# Fitting an antibody to a helical, charged surface

The target is the anaerobic benzoate catabolism transcriptional regulator from Clostridia; the chain shown may be only one domain of it.

Target sequence: MEYFEILGIIVCEMRKEKKMSRKTLAMETGYSSTQIGRLERGKIKNPAYKMIAEIENVLDINMRSEIENFANKSDDKIAGIYKN

The binder is an antibody Fv with a heavy chain (HC) and a light chain (LC), each numbered sequentially along the chain shown.

Starting design: VH: EVQLQESGPSLVKPSQTLSLTCSVTGDSVTSQSWSWIRKFPGNKLEYMGYIDPSGDTYYHPSLKSRISITRDTSKNQYYLQLNSVTTEDTATYYCASYSLDVWGAGTTVTVSS VL: DIVLTQSPATLSVTPGDSVSLSCRASQSVGAHLHWYQQKSHESPRLLIKYASILESGIPSRFSGSGSGTDFTLSINSVETEDFGMYFCQQSYDYPYTFGGGTKLEIK

Structure prediction before any mutation:
Amino acid sequence: MEYFEILGIIVCEMRKEKKMSRKTLAMETGYSSTQIGRLERGKIKNPAYKMIAEIENVLDINMRSEIENFANKSDDKIAGIYKN
Amino acid sequence: EVQLQESGPSLVKPSQTLSLTCSVTGDSVTSQSWSWIRKFPGNKLEYMGYIDPSGDTYYHPSLKSRISITRDTSKNQYYLQLNSVTTEDTATYYCASYSLDVWGAGTTVTVSS
Amino acid sequence: DIVLTQSPATLSVTPGDSVSLSCRASQSVGAHLHWYQQKSHESPRLLIKYASILESGIPSRFSGSGSGTDFTLSINSVETEDFGMYFCQQSYDYPYTFGGGTKLEIK
């Protein structure tokens, strides 16, 4: 599973845990609902730093930490990708 | 290791409230979101809702008028209440982690006169 | 609601056969599709998460593939303990939904 696919899963799951619609996240971050949906589905292979930073701010998460937590819970080859 | 165990009545009469308890061990009930799922006769599974770490809830739209999910942090338990049950609520009820990677054993509830 | 359609409804096989189970979503769910096994009188057991990630403790003969709307669970060389129900589940949009299941049974 690629880094940008994992990123999309995390955005989707964290948004849902905060009971936020895709439309609301889009509005709060200044992106379109279509762009948020494509990010979440793993269709944006090189998401802009600014896009990720805005999402982190709105969702109140640390993306690096969330990716590391995902890899540890997976107990699989993904953990090796994010080793220093 | 996280473990979940459902408890409650196996028989409930129509129009009554179904009340179930999930006991959580190996993790705090406030450390993540926790779910209720049910399986009807005929193998149809329905995701009923969850309670998150802050105590806020999500409910399946078809159940929203009669479902309540709550918790007791001192007992490390969370609860399902389903009001005004009918025979169509006969199912096996499971508690599970939010990501559905840990499930309780399930408890079968029959709604009958 | 996102509808998940599983096929076939029943799959009869001999131990040692390799099989594929299909799950089709009514709209794209990206990689937010998970597979569960449920044997008689047991709770569901997570096999595959996010379309292709094998859950810890699940035998490597299980694998998942697909993205978007079409997903496949594959079992390479079915063992006798593999017989039972298999469900797909999407976590892309609320309400989360399950497929109707595929029963894997001995021929």

The site is mostly helical. Target I9, C12 and F70 offer nonpolar surface, surrounded by charged residues: E13, K16, R22, E40 and R41 on helices, and K19 in a loop. LC covers most of this ground, while HC CDR-H2 sits over K19. Structures and outcomes alike are computed, not measured: each binding effect is a judgment drawn from a predicted complex.

## The I9 and F70 patch

Problem, trial 1. The starting design is the first incumbent. HC Q32R, in CDR-H1, is combined with LC Y50W, in CDR-L2. HC Q32 has no steady target contact; LC Y50 packs on target I9 and F70. What does the pair do?

Solution. It is predicted to bind more tightly, and both substitutions are carried forward. LC W50 keeps I9 and F70 and adds target E13, while HC R32 still touches nothing steadily. Elsewhere, HC Y50 gains an H-bond to target K19, and LC I53 reaches S74 and D76. The larger aromatic surface of W plausibly helps, though the trial does not isolate it.

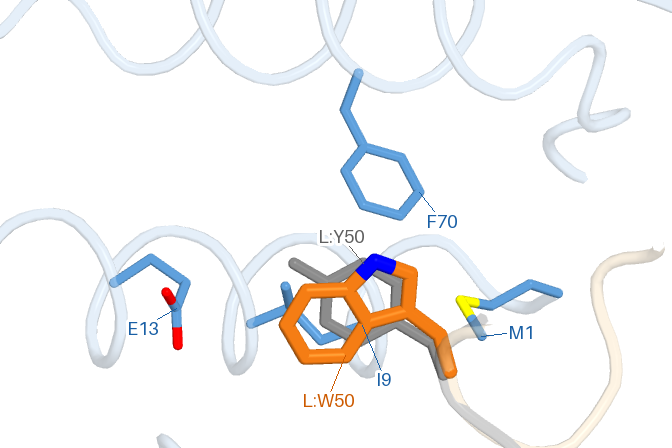
Close-up of LC Y50W with target M1, I9, E13 and F70; the old side chain is gray, the new one orange and the target's residues blue. Dashes in these pictures mark polar contacts in a single prediction; the description keeps to bonds found in a majority of the models.

## The K16 side

Problem, trial 2. HC Y98F, in CDR-H3, joins LC Y94F, in CDR-L3. HC Y98 lies at the margin of target E13 and K16; LC Y94 packs on K16. Can both tyrosines give up their hydroxyls?

Solution. The pair is computed to be strongly unfavorable, and the incumbent stays. HC F98 only grazes E13, and LC F94 has no steady contact. H-bonds from HC Y50 to K19 and from LC Y96 to K16 also vanish, as does LC I53's packing on D76; a new H-bond from HC S54 to K19 does not compensate. Losing polar groups beside charged residues may contribute.

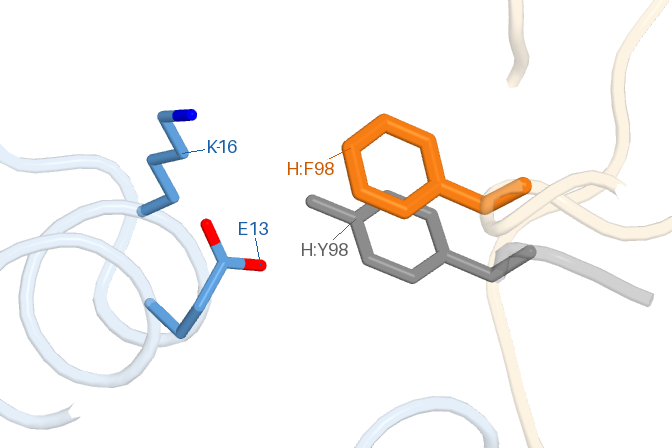
Close-up of HC Y98F with target E13 and K16.

Problem, trial 3. LC G30D, in CDR-L1, is tested with LC S91D, in CDR-L3. LC G30 comes only marginally near target R41, and the backbone of LC S91 H-bonds to K16. Do two acids suit this basic neighborhood?

Solution. The double variant ranks far lower, so the incumbent is kept. The model gives no reliable placement for either aspartate, so no new contacts can be read and the contacts do not explain the result. Opposite charge nearby is evidently not enough for a good prediction.

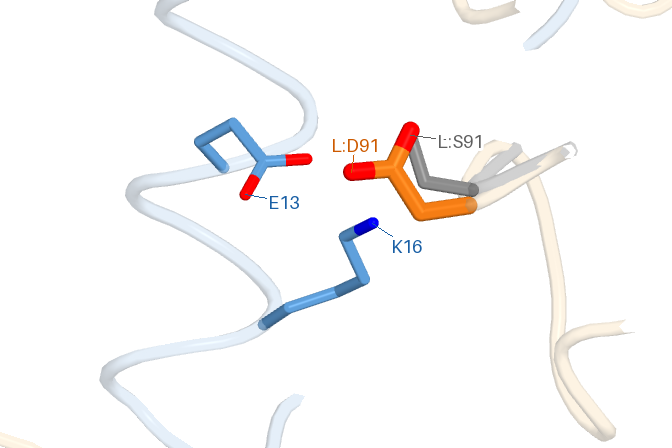
Close-up of LC S91D with target E13 and K16, the variant laid onto the earlier design's pose.

Problem, trial 4. LC V29Q, in CDR-L1, accompanies LC S91Y. LC V29 has a marginal contact with target R41; LC S91 offers its backbone H-bond to K16. Is there room for a large side chain at LC 91?

Solution. The pair is expected to reduce affinity greatly and is not adopted. LC Q29 still merely skims R41, and LC Y91 retains the backbone H-bond. What disappears is nearby: LC Y94's packing on K16, HC Y50's H-bond to K19 and LC I53's packing on D76. The bulk of Y91 may disturb its neighbors, but V29Q came with it.

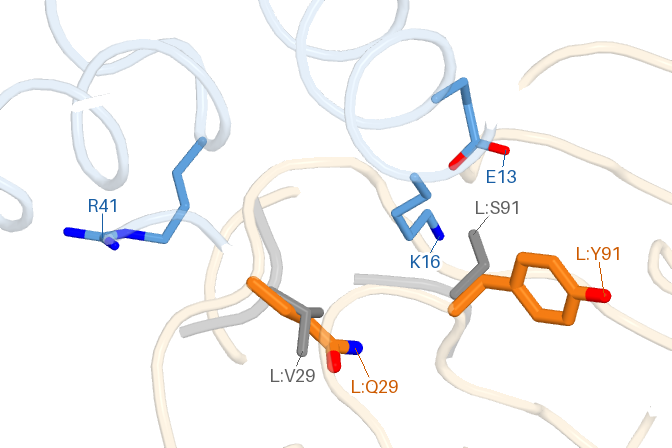
Close-up of LC S91Y and LC V29Q with target E13, K16 and R41.

## The S74 edge and the K19 loop

Problem, trial 5. LC K49P, in the framework, is paired with LC D93S, in CDR-L3. LC K49 packs on target S74, and LC D93 forms a salt bridge with R22. How much rests on these two?

Solution. The pair is predicted to be very harmful; the incumbent is unchanged. Neither new residue has a trustworthy pose. Serine carries no charge to pair with R22, a likely part of the cost, but the effect of K49P cannot be separated.

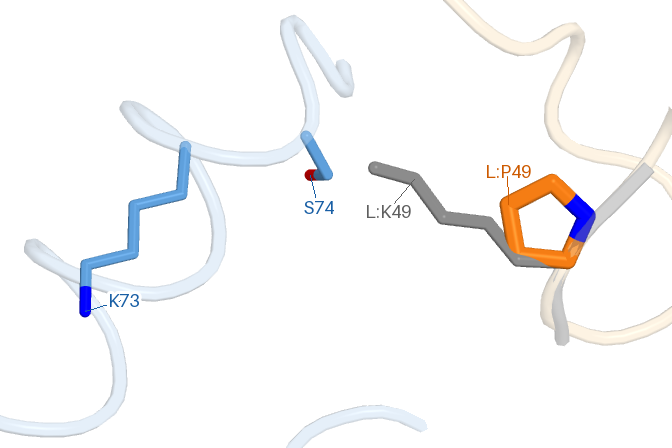
Close-up of LC K49P with target K73 and S74, the variant laid onto the earlier design's pose.

Problem, trial 6. HC Y50P, in CDR-H2, is combined with LC K49R. HC Y50 H-bonds to target K19, and LC K49 packs on S74. Does the interface accept both?

Solution. It is predicted to bind much more weakly, and neither substitution is kept. Again no dependable pose emerges. Proline lacks the hydroxyl of tyrosine, which may matter beside K19, while the charge-preserving K49R offers no obvious explanation.

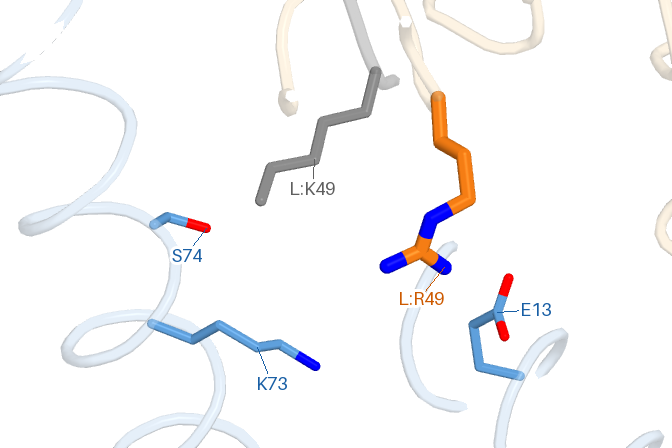
Close-up of LC K49R with target E13, K73 and S74.

## The R22, E40 and R41 surface

Problem, trial 7. LC A31L, in CDR-L1, is tested with LC Y92F, in CDR-L3. LC A31 barely reaches target M1. LC Y92 packs on R22 and R41, H-bonds to both through its side chain, and H-bonds to R22 through its backbone. What follows?

Solution. The pair is predicted to be helpful and becomes part of the incumbent. LC L31 packs on target E5. LC F92 gives up the side-chain H-bonds but keeps the backbone one, and packs on E40 as well as R22 and R41. LC I53 loses S74 and D76. Added nonpolar surface may outweigh the lost polar contacts; which substitution matters more is unresolved.

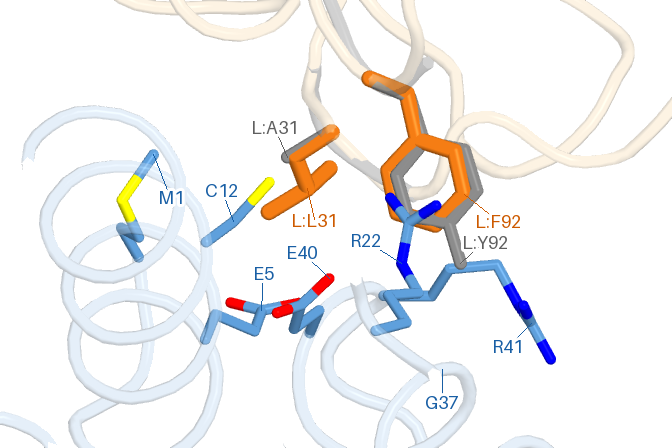
Close-up of LC Y92F and LC A31L with target M1, E5, C12, R22, G37, E40 and R41.

Problem, trial 8. HC P53T, in CDR-H2, accompanies LC W50Y. HC P53 has no steady target contact; LC W50 packs on I9, E13 and F70. Would tyrosine serve as well at LC 50?

Solution. The variant ranks lower, and the incumbent stands. LC Y50 still packs on I9 and F70 and exchanges its packing on E13 for an H-bond. HC T53 touches nothing steadily. The smaller aromatic surface is a plausible cost that the H-bond does not repay.

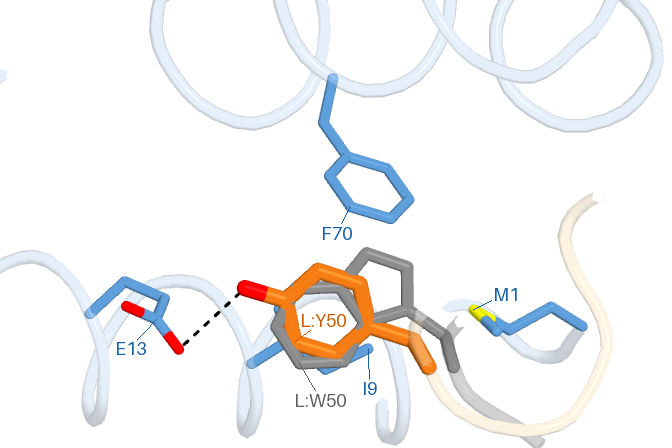
Close-up of LC W50Y with target M1, I9, E13 and F70.

Problem, trial 9. LC S28Y, in CDR-L1, meets LC F92H. LC S28 lies at the fringe of target R41; LC F92 packs on R22, E40 and R41, with a backbone H-bond to R22. Can histidine replace this phenylalanine?

Solution. The pair is computed to be highly unfavorable and is dropped. The binder adopts a different pose: LC Y28 packs on and H-bonds to E5, while LC H92 packs on K43 instead of its former partners. Histidine's greater polarity may suit the spot poorly, but the changed pose prevents a firm assignment.

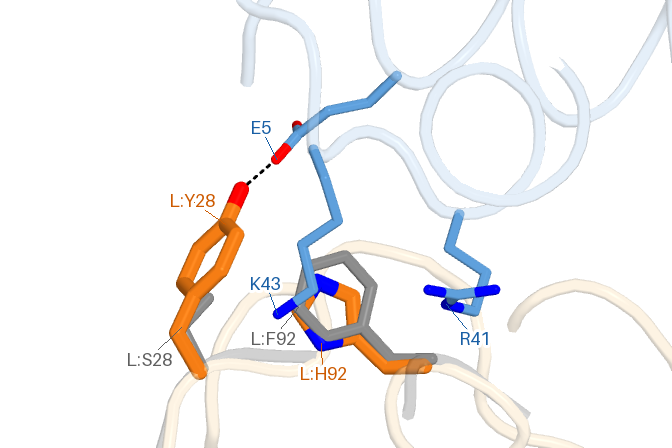
Close-up of LC F92H and LC S28Y with target E5, R41 and K43, the old binder laid onto the new pose.

Problem, trial 10. LC F92Y restores the starting residue, alongside LC Y96W, also in CDR-L3. LC F92 has the contacts just described, and LC Y96 H-bonds to target K16. Is the combination tolerated?

Solution. It is expected to reduce affinity sharply, leaving the incumbent in place. No confident arrangement is found for either residue. Tryptophan is bulkier than tyrosine and may not fit near K16, yet the contacts cannot say which change does the damage.

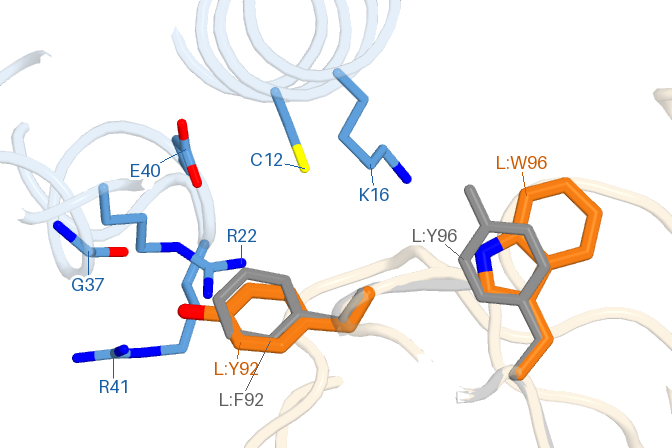
Close-up of LC F92Y and LC Y96W with target C12, K16, R22, G37, E40 and R41, the variant laid onto the earlier design's pose.

Problem, trial 11. LC F92L is joined by LC D93S. LC F92 packs on R22, E40 and R41, and LC D93 holds its salt bridge with R22. Are a nonaromatic side chain and an uncharged one sufficient here?

Solution. The pair ranks far lower; the incumbent remains. LC L92 keeps the backbone H-bond to R22 but packs only on R41, and LC S93 makes an H-bond to R22 where the salt bridge was. LC Y94 loses K16, despite new packing by HC D56 on K19 and LC I53 on S74. Less aromatic surface and less charge pairing together offer a reasonable account.

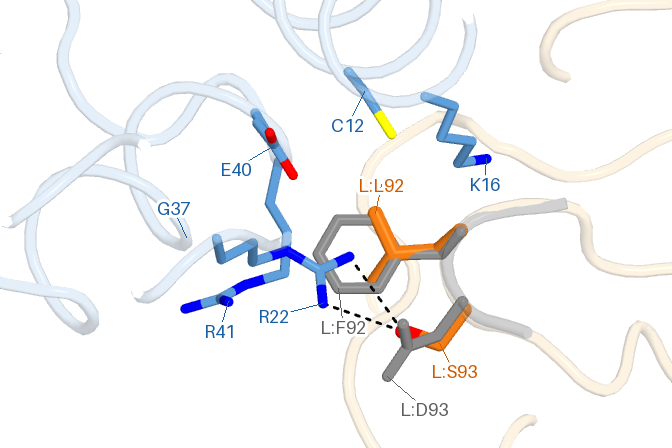
Close-up of LC F92L and LC D93S with target C12, K16, R22, G37, E40 and R41.

Problem, trial 12. Three substitutions come together: HC D52P in CDR-H2, LC G30I and LC Y96N. HC D52 forms a salt bridge with target K19, LC G30 is marginal to R41, and LC Y96 H-bonds to K16. What is the net effect?

Solution. The triple variant is predicted to be very harmful and is set aside. HC P52 only brushes E17, LC I30 packs on R41, and LC N96 finds no steady partner. The pose shifts. HC gains H-bonds to E17 and K16 and packing on K19, but LC H32 loses the backbone of E40, and LC F92 loses R22. Lost LC anchoring may outweigh the HC gains.

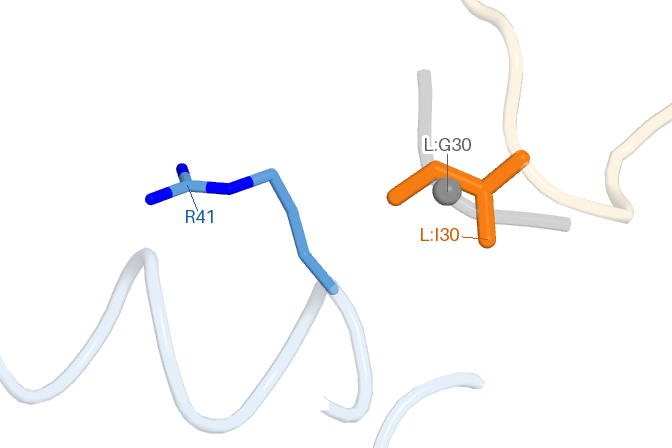
Close-up of LC G30I with target R41.

Problem, trial 13. HC Y50E is combined with LC F92Y. HC Y50 H-bonds to target K19; LC F92 packs on R22, E40 and R41. Might an acid be better placed opposite the lysine?

Solution. The pair is predicted to bind far more weakly, and the incumbent holds. HC E50 makes no steady contact at all. In a different pose, LC Y92 packs on K43 and its backbone H-bonds to R41. The expected charge pairing simply does not form; the rest cannot be divided between the two changes.

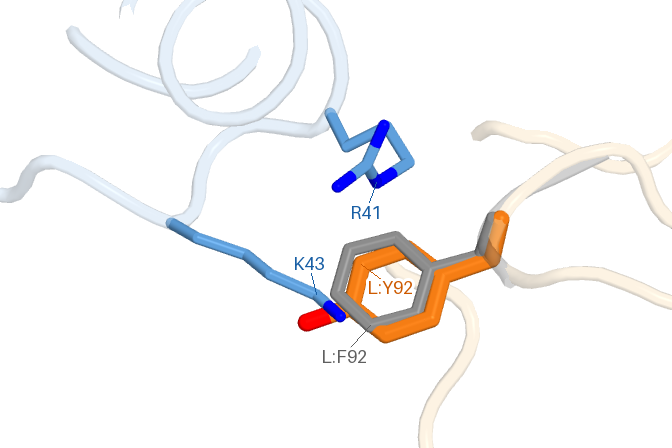
Close-up of LC F92Y with target R41 and K43, the old binder laid onto the new pose.

## CDR-H2 over K19

Problem, trial 14. HC D52S, HC P53T and HC D56Q all fall in CDR-H2. HC D52 has the salt bridge with target K19, HC P53 lacks a steady contact, and HC D56 barely meets K19. How does the remodeled loop fare?

Solution. It is expected to enhance affinity, and all three substitutions are carried forward. HC S52 loses the salt bridge, HC T53 skims E17, and HC Q56 packs on K19. As the pose shifts, the backbone of HC T57 H-bonds to K19, HC Y98 H-bonds to E13, and the backbone of LC F92 adds K16. The longer Q56 may help replace the lost charge contact, but no single change can be credited.

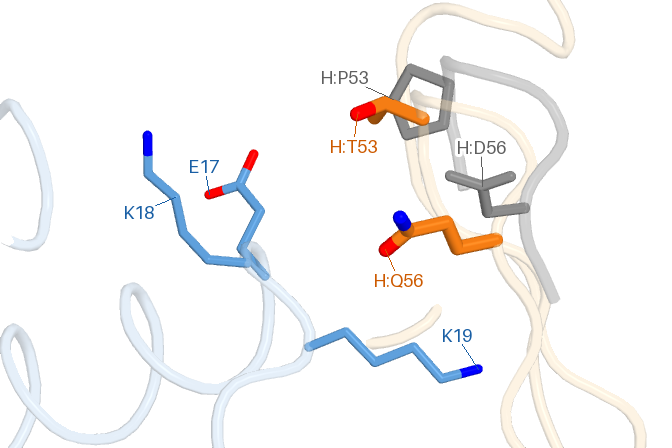
Close-up of HC D56Q and HC P53T with target E17, K18 and K19.

## Both chains along the central helix

Problem, trial 15. LC W50Y returns, now with LC F92D. LC W50 packs on I9, E13 and F70; LC F92 packs on R22, E40 and R41, with backbone H-bonds to K16 and R22. Can a charge replace the ring at LC 92?

Solution. The variant is computed to be unfavorable and is not kept. LC D92 forms salt bridges with R22 and R41, but LC D93 loses its own with R22, and HC Y98 loses E13. LC Y50 retains its packing and adds an H-bond to E13; LC I53 gains I78. The new acid may merely compete for R22 while giving up aromatic surface.

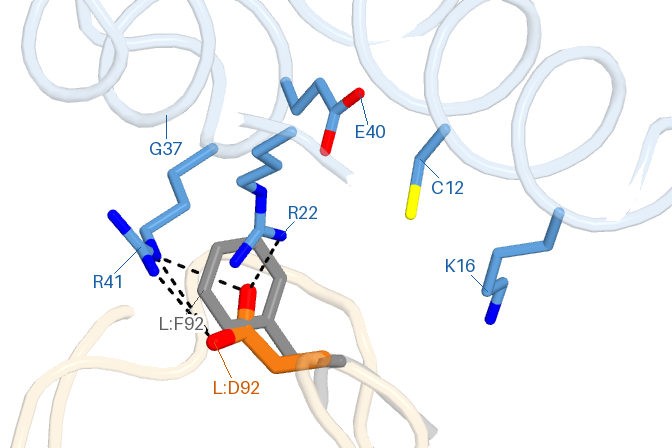
Close-up of LC F92D with target C12, K16, R22, G37, E40 and R41.

Problem, trial 16. HC Y98F is revisited with LC H32F, in CDR-L1. HC Y98 H-bonds to target E13. LC H32 packs on I9 and C12 and H-bonds to the backbone of E40. Is nonpolar contact enough?

Solution. The pair ranks far lower, so the incumbent persists. HC F98 barely meets E13; LC F32 packs on I9, C12 and E40 without the H-bond. Phenylalanine's side chain cannot make either lost H-bond, a likely shared weakness.

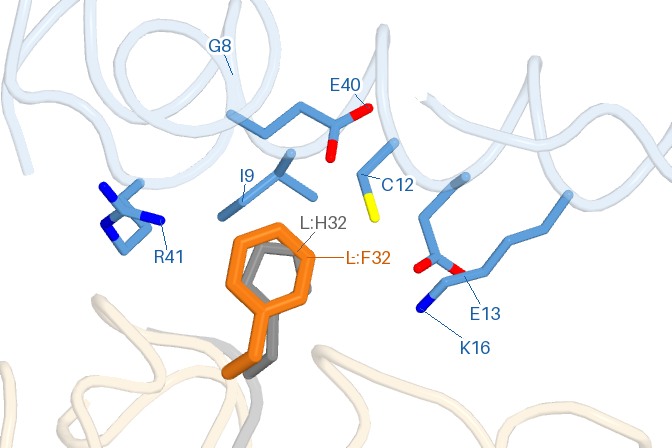
Close-up of LC H32F with target G8, I9, C12, E13, K16, E40 and R41.

Problem, trial 17. HC T57S, in CDR-H2, joins LC I53P, in CDR-L2. The backbone of HC T57 H-bonds to target K19; LC I53 packs on M1, F70 and S74. What do these smaller side chains do?

Solution. The pair is predicted to be harmful and is declined. HC S57 preserves its backbone H-bond, but LC P53 retains only M1. The pose shifts, and the backbone of LC F92 loses K16. Reduced nonpolar contact at LC 53 is a plausible contributor.

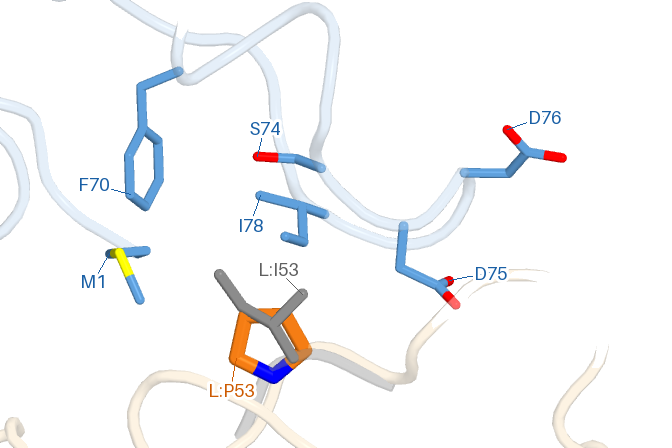
Close-up of LC I53P with target M1, F70, S74, D75, D76 and I78.

## The final design and what this target wants

The incumbent after trial 14 is the overall best, and it ranks far higher than the starting design. Whether it truly binds is unknown.

Final design: VH: EVQLQESGPSLVKPSQTLSLTCSVTGDSVTSRSWSWIRKFPGNKLEYMGYISTSGQTYYHPSLKSRISITRDTSKNQYYLQLNSVTTEDTATYYCASYSLDVWGAGTTVTVSS VL: DIVLTQSPATLSVTPGDSVSLSCRASQSVGLHLHWYQQKSHESPRLLIKWASILESGIPSRFSGSGSGTDFTLSINSVETEDFGMYFCQQSFDYPYTFGGGTKLEIK

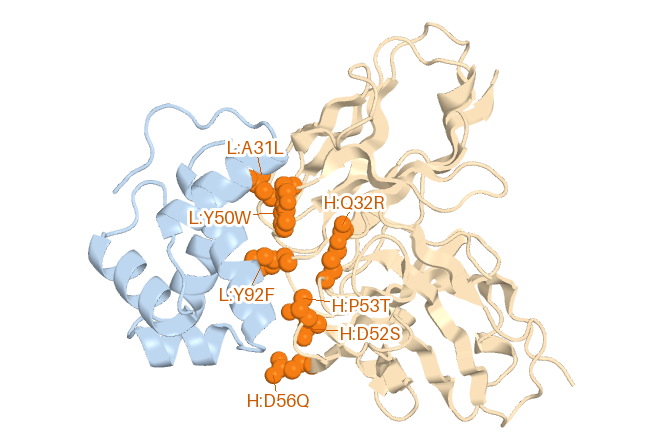
The whole final complex, with the target pale blue, the binder pale orange and the side chains that differ from the start shown as orange spheres.

The predictions favor a broad nonpolar LC surface framed by selective polar contacts. At LC 50, W over I9, E13 and F70 is preferred to Y in every comparison, always alongside another change. At LC 92, F beside R22, E40 and R41 fares better than Y, H, L or D, with the same caution. LC 53 seems to want I rather than P, and L at LC 31 belongs to a favorable pair.

Around these, the predictions favor D at LC 93 for R22, H at LC 32 for I9, C12 and the backbone of E40, and small S at LC 91. Y at LC 94 and LC 96 suits K16, and Y at HC 98 suits E13, though none of these was tested alone.

Over K19, the combination S52, T53 and Q56 in HC is favored. The D52 salt bridge is therefore dispensable in that setting, while P at HC 52 appears only in an unfavorable trio. P or E at HC 50 is best avoided. More generally, adding an acid near a basic residue is no guarantee of a better prediction: it must pair without costing the contacts already there.